The starting design is a 75-residue minibinder modelled against a bacterial IS200/IS605 family transposase, or possibly one domain of it.

Target sequence: MHSFTGCLVHCVWSTKNRETCLSPDLRERLWPYLGGIAKRNQMKTLAIGGASDHVHILLSLPATSSVAKAMQLLKGNSSKWIREIFPTMHSFGWQALAQNKESLICRVRQLYGGT

Starting binder: QLELLPFMFFGITEKTIKKLVKVAKKLDPNVRVKVKPSEPDEDDDDEENTYNLSLYIRSDVEEELVDEFFEVLVQ

In silico complex, binder last:
Amino acid sequence: MHSFTGCLVHCVWSTKNRETCLSPDLRERLWPYLGGIAKRNQMKTLAIGGASDHVHILLSLPATSSVAKAMQLLKGNSSKWIREIFPTMHSFGWQALAQNKESLICRVRQLYGGT
Amino acid sequence: QLELLPFMFFGITEKTIKKLVKVAKKLDPNVRVKVKPSEPDEDDDDEENTYNLSLYIRSDVEEELVDEFFEVLVQ
Repeated sequence: MHSFTGCLVHCVWSTKNRETCLSPDLRERLWPYLGGIAKRNQMKTLAIGGASDHVHILLSLPATSSVAKAMQLLKGNSSKWIREIFPTMHSFGWQALAQNKESLICRVRQLYGGT
Repeated sequence: QLELLPFMFFGITEKTIKKLVKVAKKLDPNVRVKVKPSEPDEDDDDEENTYNLSLYIRSDVEEELVDEFFEVLVQ
């Protein structure tokens, strides 16, 4: 017996206007912070990476979660945190979620549990 | 001068580390690797040791490597 247990997703999103503002020091703190947001929301972070203007995240989502909700939580909470913690980044933002086809790219693999 | 991009992997097995590093070295033989033990999940009865892995990959091979990493992780 196999039942749907969730999805493995690969998502990519960018900074607003593709600003190259994610410094190496910021990324070293941001990746674990994103992992923490995911954990608090019942998602498992498998991998996080990226450059000064974008993020890749590989997540395991439970069947009860959607990619849209996951991205809203990750992007919303992380942008607030960046603006609060880094003095020079008080106006920081991610590229808008639903405004541009290229602002969020996701791949999905469905996962099924065994018998 | 190529930028090195940090990619972090959380709570993976030694077998998965070997696969990820092998894939990374195929495209960048000088890839930098950092491994640390991770905290086991108390609900995990398998007693498998898990690790956090950091790979520092070249920016010019980023998209190809991420695709390969995804394929390793879905297996």

The binder's first strand runs alongside target residues L46 to G50. Binder M8 and F10 form backbone hydrogen bonds with target I48 and L46, while M8 also leans on the target helix bearing E28, W31 and P32. The binder's second helix covers the target's sheet around L8, H10, H54, H56 and L58. Binder E3, D67 and E71 form salt bridges with target R27, R107 and R109, respectively.

All structures and binding outcomes here are computed predictions, not measurements. Each variant is built from and compared with the template, the best design so far, which is initially the starting design.

## P6V

True or false: the P6V variant binds less tightly than the template? True, it is predicted to bind far less tightly. Binder P6, in the first strand, has a backbone hydrogen bond to target W31. Valine removes the proline ring without adding a polar group, and the variant finds no reliable placement on the target, leaving the cause unclear.

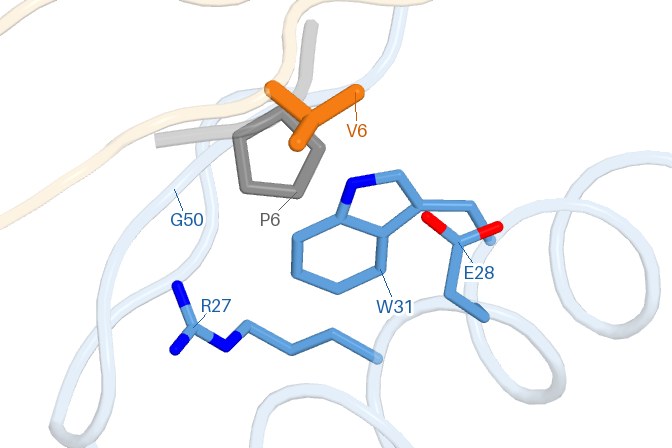
P6V laid onto the template's pose near target R27, E28, W31 and G50, with the old side chain gray, the new one orange and target residues blue. Each close-up shows one of several predicted models, with close polar atoms joined by dashes; only those that persist from model to model count as bonds in the text.

## E62R

Is the E62R variant a weaker or stronger partner? Much weaker, the prediction suggests. Binder E62, in the second helix, hydrogen-bonds to target H54 and H56. With arginine, no dependable pose emerges. A long, positive side chain probably cannot replace a carboxylate that accepts hydrogen bonds from histidines.

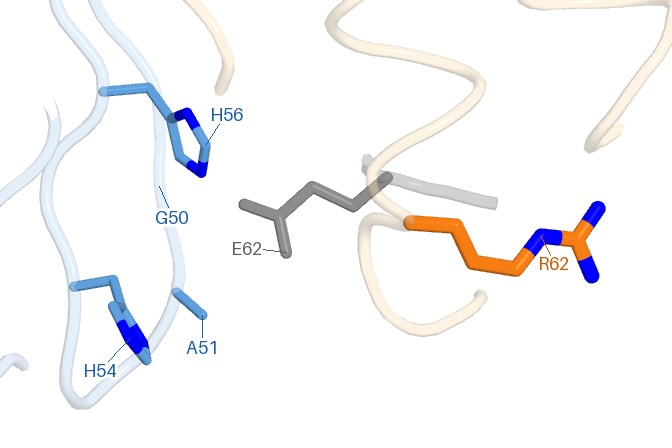
E62R with target G50, A51, H54 and H56.

## M8Q and E62N

What do M8Q and E62N do to binding? They erode predicted binding. Binder Q8 keeps methionine's backbone bond to target I48 and its contact with W31, but lets go of E28 and P32. Binder N62 loses its hold on target H54 and H56. New contacts elsewhere with target P24 and E28 apparently do not compensate, and either change could be responsible.

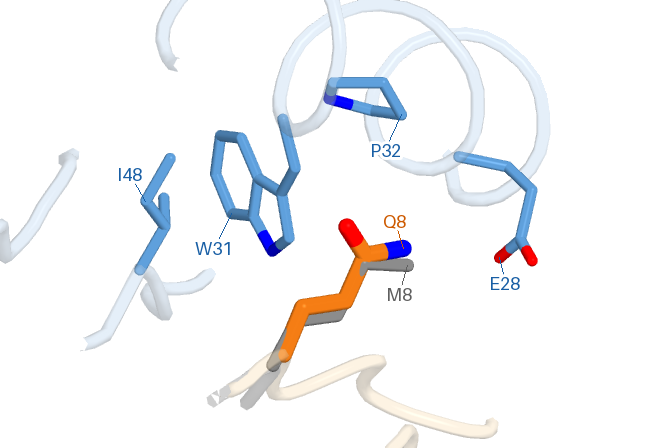
M8Q with target E28, W31, P32 and I48.

## F9M

True or false: F9M loosens binding? True, and the predicted loss is large. Binder F9 rests on target A47 along the paired strands, whereas the methionine variant cannot be placed with confidence. A flat, rigid ring may cover the small alanine better than a flexible chain does.

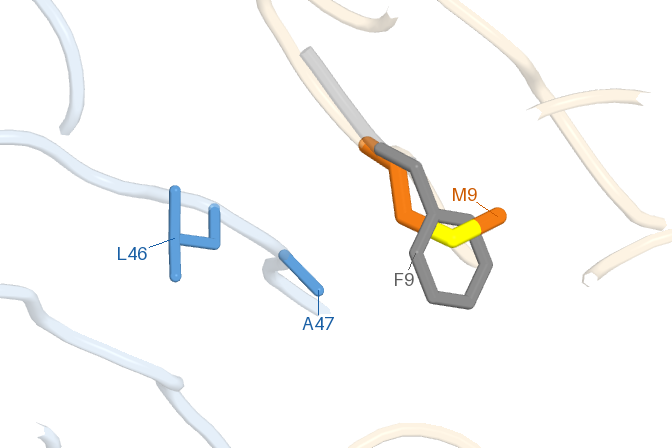
F9M with target L46 and A47.

## F9Y

Does F9Y make a weaker or stronger partner? A much weaker one, as modelled. Tyrosine still lies against target A47, so the contacts do not explain the drop. Its hydroxyl may be poorly accommodated, but evidently an aromatic ring alone is not enough.

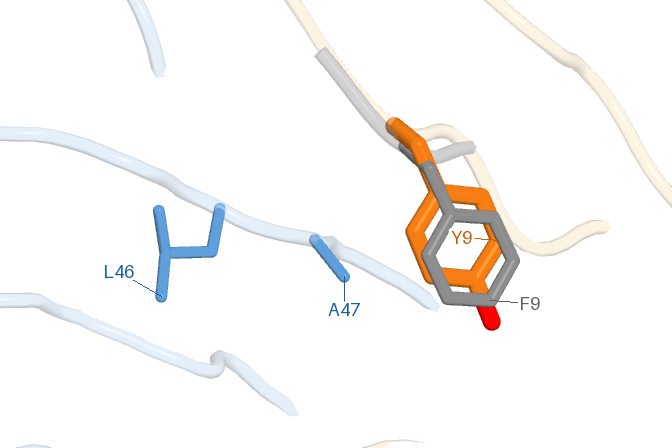
F9Y with target L46 and A47.

## V66H and F70Y

How do V66H and F70Y together affect binding? They are predicted to weaken it. In the second helix, binder H66 adds a hydrogen bond to target H56 but gives up valine's contact with H10. Binder Y70 retains target H10 and L58 while losing L8, R107 and R109. Added polarity may suit this partly nonpolar face poorly, though the two effects cannot be separated.

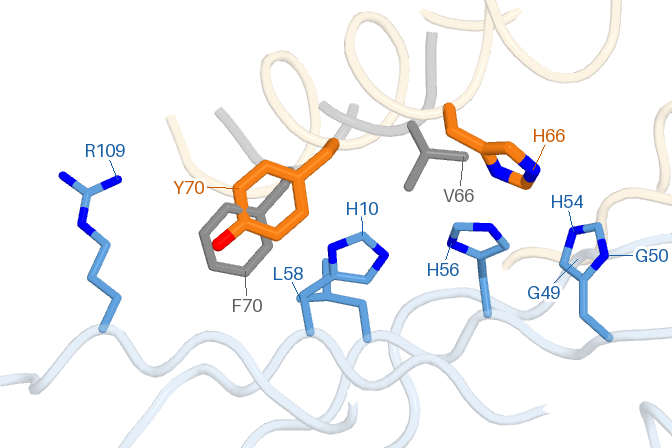
V66H and F70Y with target H10, H54, H56, L58 and R109.

## V66I and L73N

True or false: the variant with V66I and L73N binds less tightly? True, far less tightly in the prediction. Binder V66 sits against target H10 and H56, and binder L73 against target L58. The variant has no trustworthy pose. Isoleucine might crowd the histidines, or polar asparagine might forfeit a useful hydrophobic contact.

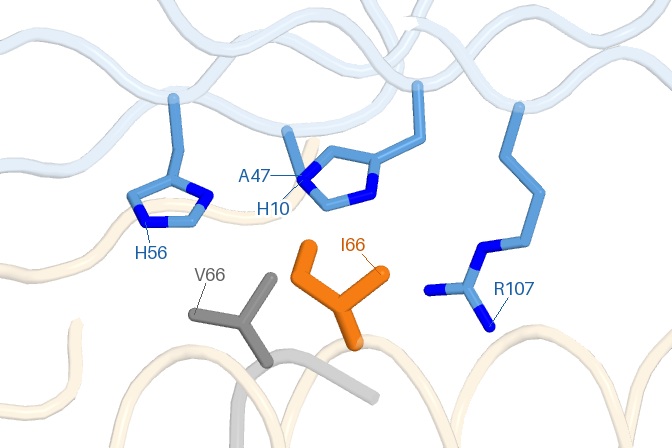
V66I with target H10, A47, H56 and R107.

## F10V

Is the F10V variant a weaker or stronger partner? Far weaker, by the prediction. Binder F10 lies over target T45 and I48 while its backbone pairs with L46. No convincing arrangement is found with valine. It suits a strand, but is probably too short to cover the same surface.

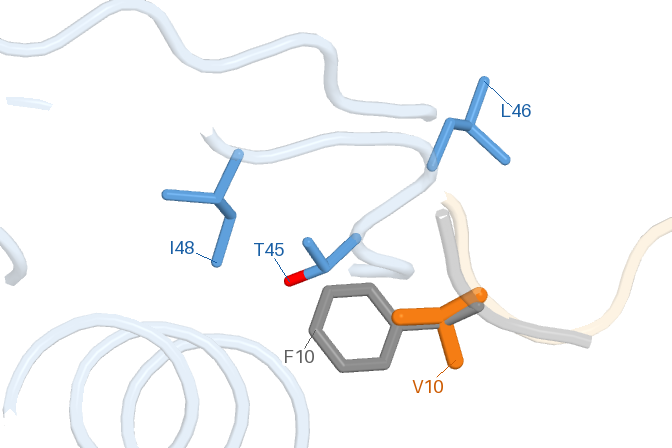
F10V with target T45, L46 and I48.

## V66A

What does V66A do to binding? It leaves predicted binding about as is, so the template stays. Alanine keeps valine's contact with target H56 and loses H10. Elsewhere, binder F7 reaches target L58 and binder E71 pairs with target R107, while binder P6 loses its bond to target W31. Position 66 seems able to spare some bulk.

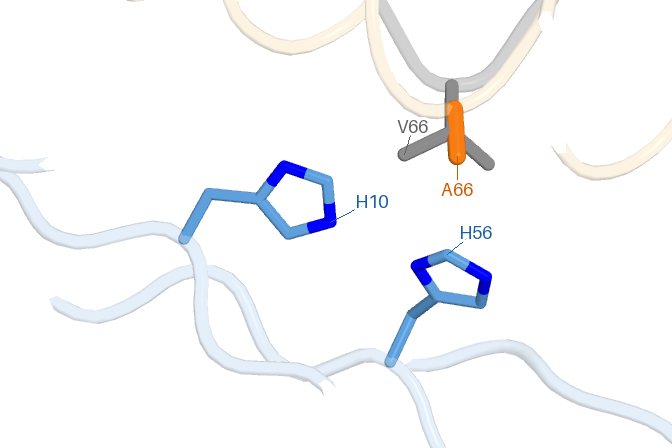
V66A with target H10 and H56.

## E3D

True or false: E3D weakens binding? True, according to the prediction. Binder E3, in the loop before the first strand, forms a salt bridge with target R27, but aspartate makes no lasting contact. The charge is the same, so the shorter reach is the likely problem.

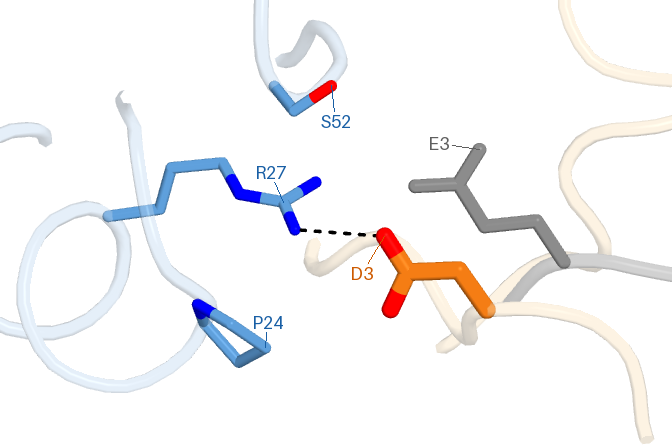
E3D with target P24, R27 and S52.

## F7Y and E62S

Do F7Y and E62S make a weaker or stronger partner? A far weaker one is predicted, with no reliable pose. Binder F7 covers target G49, G50 and H56, next to where binder E62 bonds to the target histidines. Serine is probably too short for those bonds, which fits the other losses at position 62, but tyrosine's share is unknown.

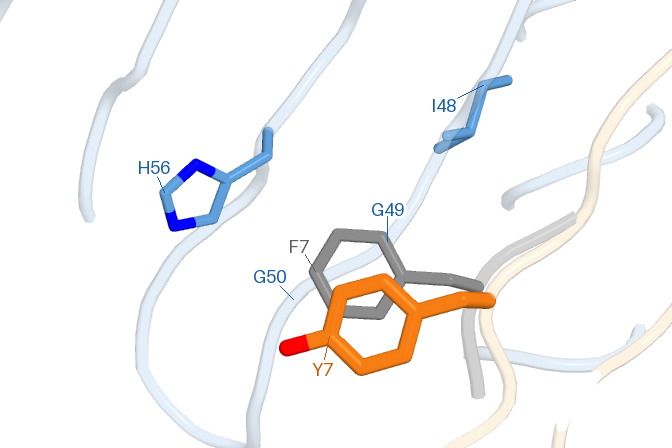
F7Y with target I48, G49, G50 and H56.

## E3L and V66L

How does binding respond to E3L and V66L? It falls sharply in the prediction, and the binder's placement becomes uncertain. Leucine at position 3 cannot form the salt bridge to target R27, while leucine at 66 brings extra bulk to target H10 and H56. Either could account for the loss.

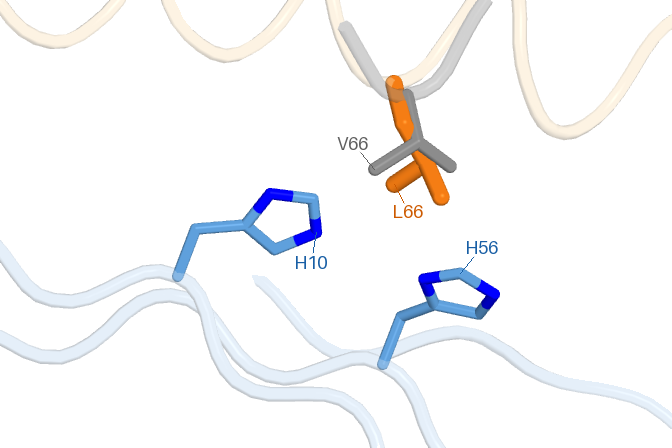
V66L with target H10 and H56.

## P6L and F70I

True or false: P6L with F70I binds less tightly than the template? True, with a large predicted loss and no credible pose. The changes replace the proline bonded to target W31 and shrink the side chain spanning target L8, H10, L58, R107 and R109. The result echoes P6V, hinting that aliphatic replacements suit position 6 poorly, though neither change is isolated.

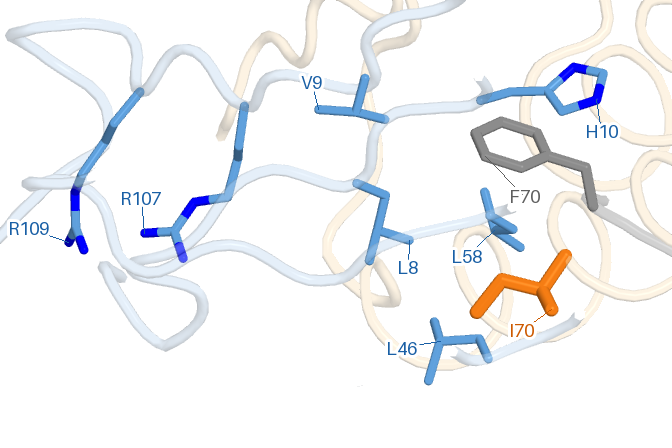
F70I with target L8, H10, L58, R107 and R109.

## V61K and F70I

Is the variant with V61K and F70I a weaker or stronger partner? Stronger, as modelled, and it becomes the template. Binder position 61, in a loop, has no persistent target contact as valine or lysine. Binder I70 keeps only target H10, and binder D67 loses its salt bridge to target R107.

The new contacts lie elsewhere: binder E3 meets target A51 and the backbone of S52, and binder L4 gains a backbone hydrogen bond to target R27. The binder may have settled differently, but neither change can take sole credit. Since I70 is tolerated here, P6L looks the likelier cause of the previous loss.

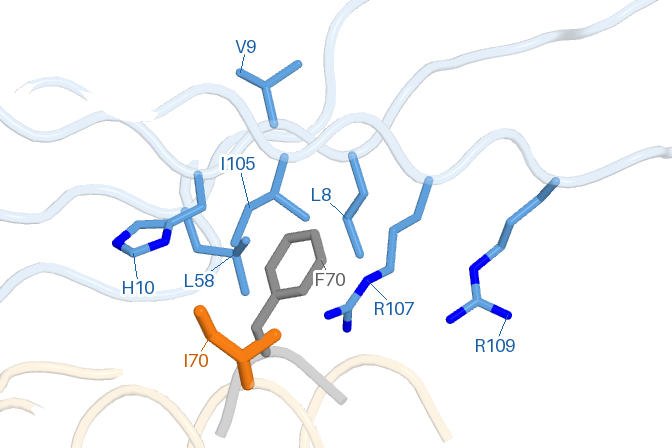
F70I with target L8, H10, L58, I105 and R107.

## P6T

How does P6T alter binding? It boosts predicted binding and joins K61 and I70 in the template. Proline touches target R27 and has a backbone bond to W31. Threonine keeps that bond, adds hydrogen bonds to R27 and W31, and pairs its backbone with target G50. Binder I70 also reaches target I105, although binder K34 loses a salt bridge to target E28.

Unlike proline, threonine has a backbone NH to extend the strand pairing. Valine and leucine do too, so the hydroxyl probably matters, though those two were tried on the earlier template.

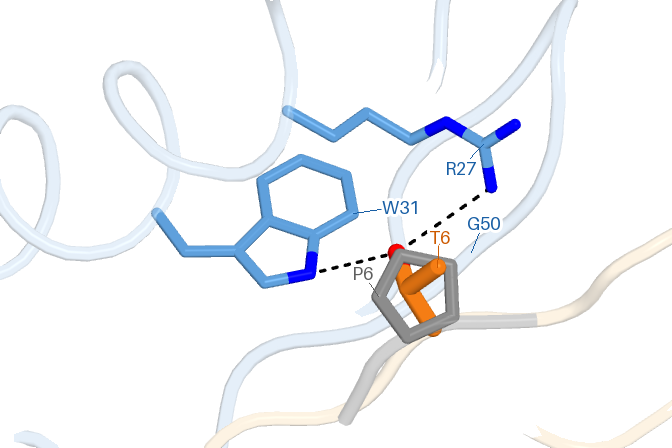
P6T with target R27, W31 and G50.

## L5F and M8F

True or false: L5F with M8F loosens binding? False; predicted binding is roughly equal, and neither change is kept. Binder F5 settles on target A51, which leucine only grazes. Binder F8 preserves methionine's contacts with target W31 and P32 and the backbone bond to I48. Binder F10 gains packing, but binder T6 loses its bond to target R27, so the effects may cancel.

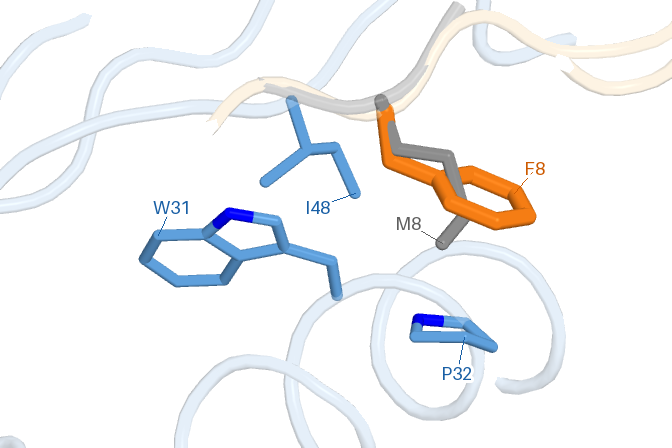
M8F with target W31, P32 and I48.

## T6Q and I70F

Do T6Q and I70F make a weaker or stronger partner? Apparently neither, in the prediction, so the template stands. Binder Q6 keeps threonine's hydrogen bond to target R27 and the backbone bonds to W31 and G50, trading the extra W31 bond for one to the backbone of P24. Binder F70 retains target H10 and swaps I105 for L58. This fits a preference for hydrogen bonding at position 6 and some latitude at 70.

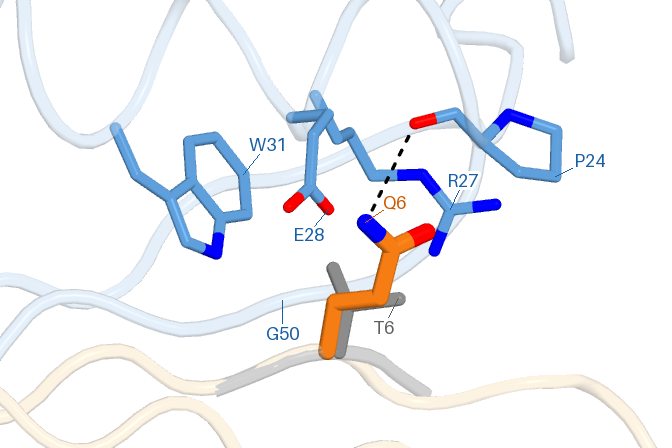
T6Q with target P24, R27, E28, W31 and G50.

## F7W

What does F7W do to binding? Predicted binding stays about level, and the change is not adopted. In this template binder F7 rests only on target G49, whereas tryptophan spreads to A47, I48 and H56 as well. Binder I70 and L73, however, lose target I105 and L58. The larger ring may gain its contacts at the helix's expense.

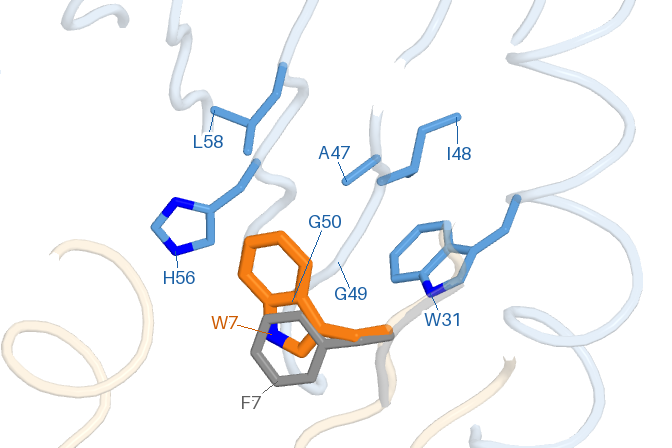
F7W with target A47, I48, G49 and H56.

## F10Y

True or false: the F10Y variant binds less tightly than the template? False; the two are predicted to bind about equally, and F10 stays. Tyrosine preserves the packing on target T45 and I48 and the backbone bond to L46. It adds contacts with G35 and A47 and a hydrogen bond to the backbone of W31. Set beside F10V, this suggests that the ring matters and the hydroxyl is optional.

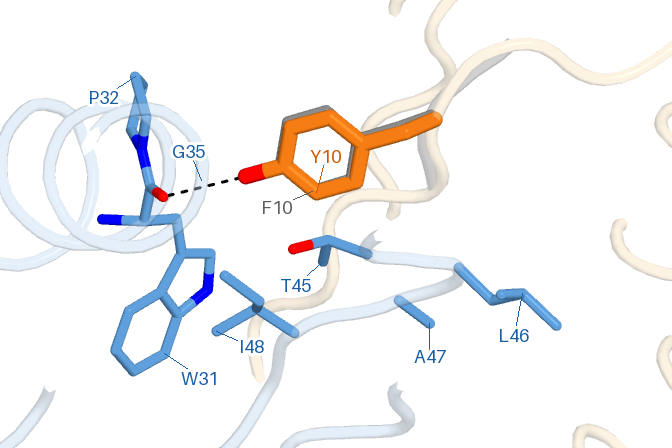
F10Y with target W31, G35, T45, L46, A47 and I48.

## What this target wants

The best design overall carries P6T, V61K and F70I. It has a confidently modelled interface and is predicted to bind far better than the starting design.

Final binder: QLELLTFMFFGITEKTIKKLVKVAKKLDPNVRVKVKPSEPDEDDDDEENTYNLSLYIRSDKEEELVDEFIEVLVQ

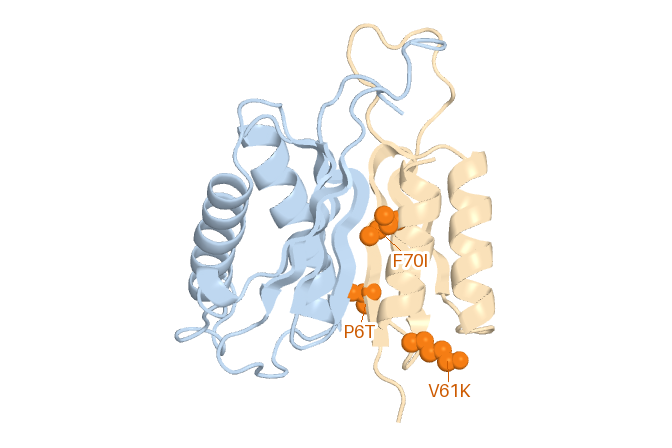
The final complex, with the target pale blue, the binder pale orange and side chains that differ from the start as orange spheres.

The predictions favor a binder strand whose positions 6, 8 and 10 pair with the backbone of target G50, I48 and L46. At position 6 they favor a hydrogen-bonding side chain near target R27 and W31: threonine, or possibly glutamine. Position 8 appears to suit methionine or phenylalanine against target W31 and P32. Positions 7 and 10 suit aromatic rings, while position 9 prefers phenylalanine over both alternatives tried.

Beyond the strand, the predictions favor glutamate at binder position 3 for its reach, and at 62 for its bonds to target H54 and H56. Along the helix they favor a small nonpolar residue at 66 and isoleucine or phenylalanine at 70, with binder L73 and V74 covering target L58 and L8. K61 belongs to the best design, but its own contribution is unresolved.

The predictions argue against valine or leucine at position 6, shortening E3, shrinking F10, and replacing F9 or E62. Larger residues at 66 and polar ones at 8, 70 or 73 also look unfavorable, though they appear only in paired changes. Extra contacts alone do not guarantee better predicted binding.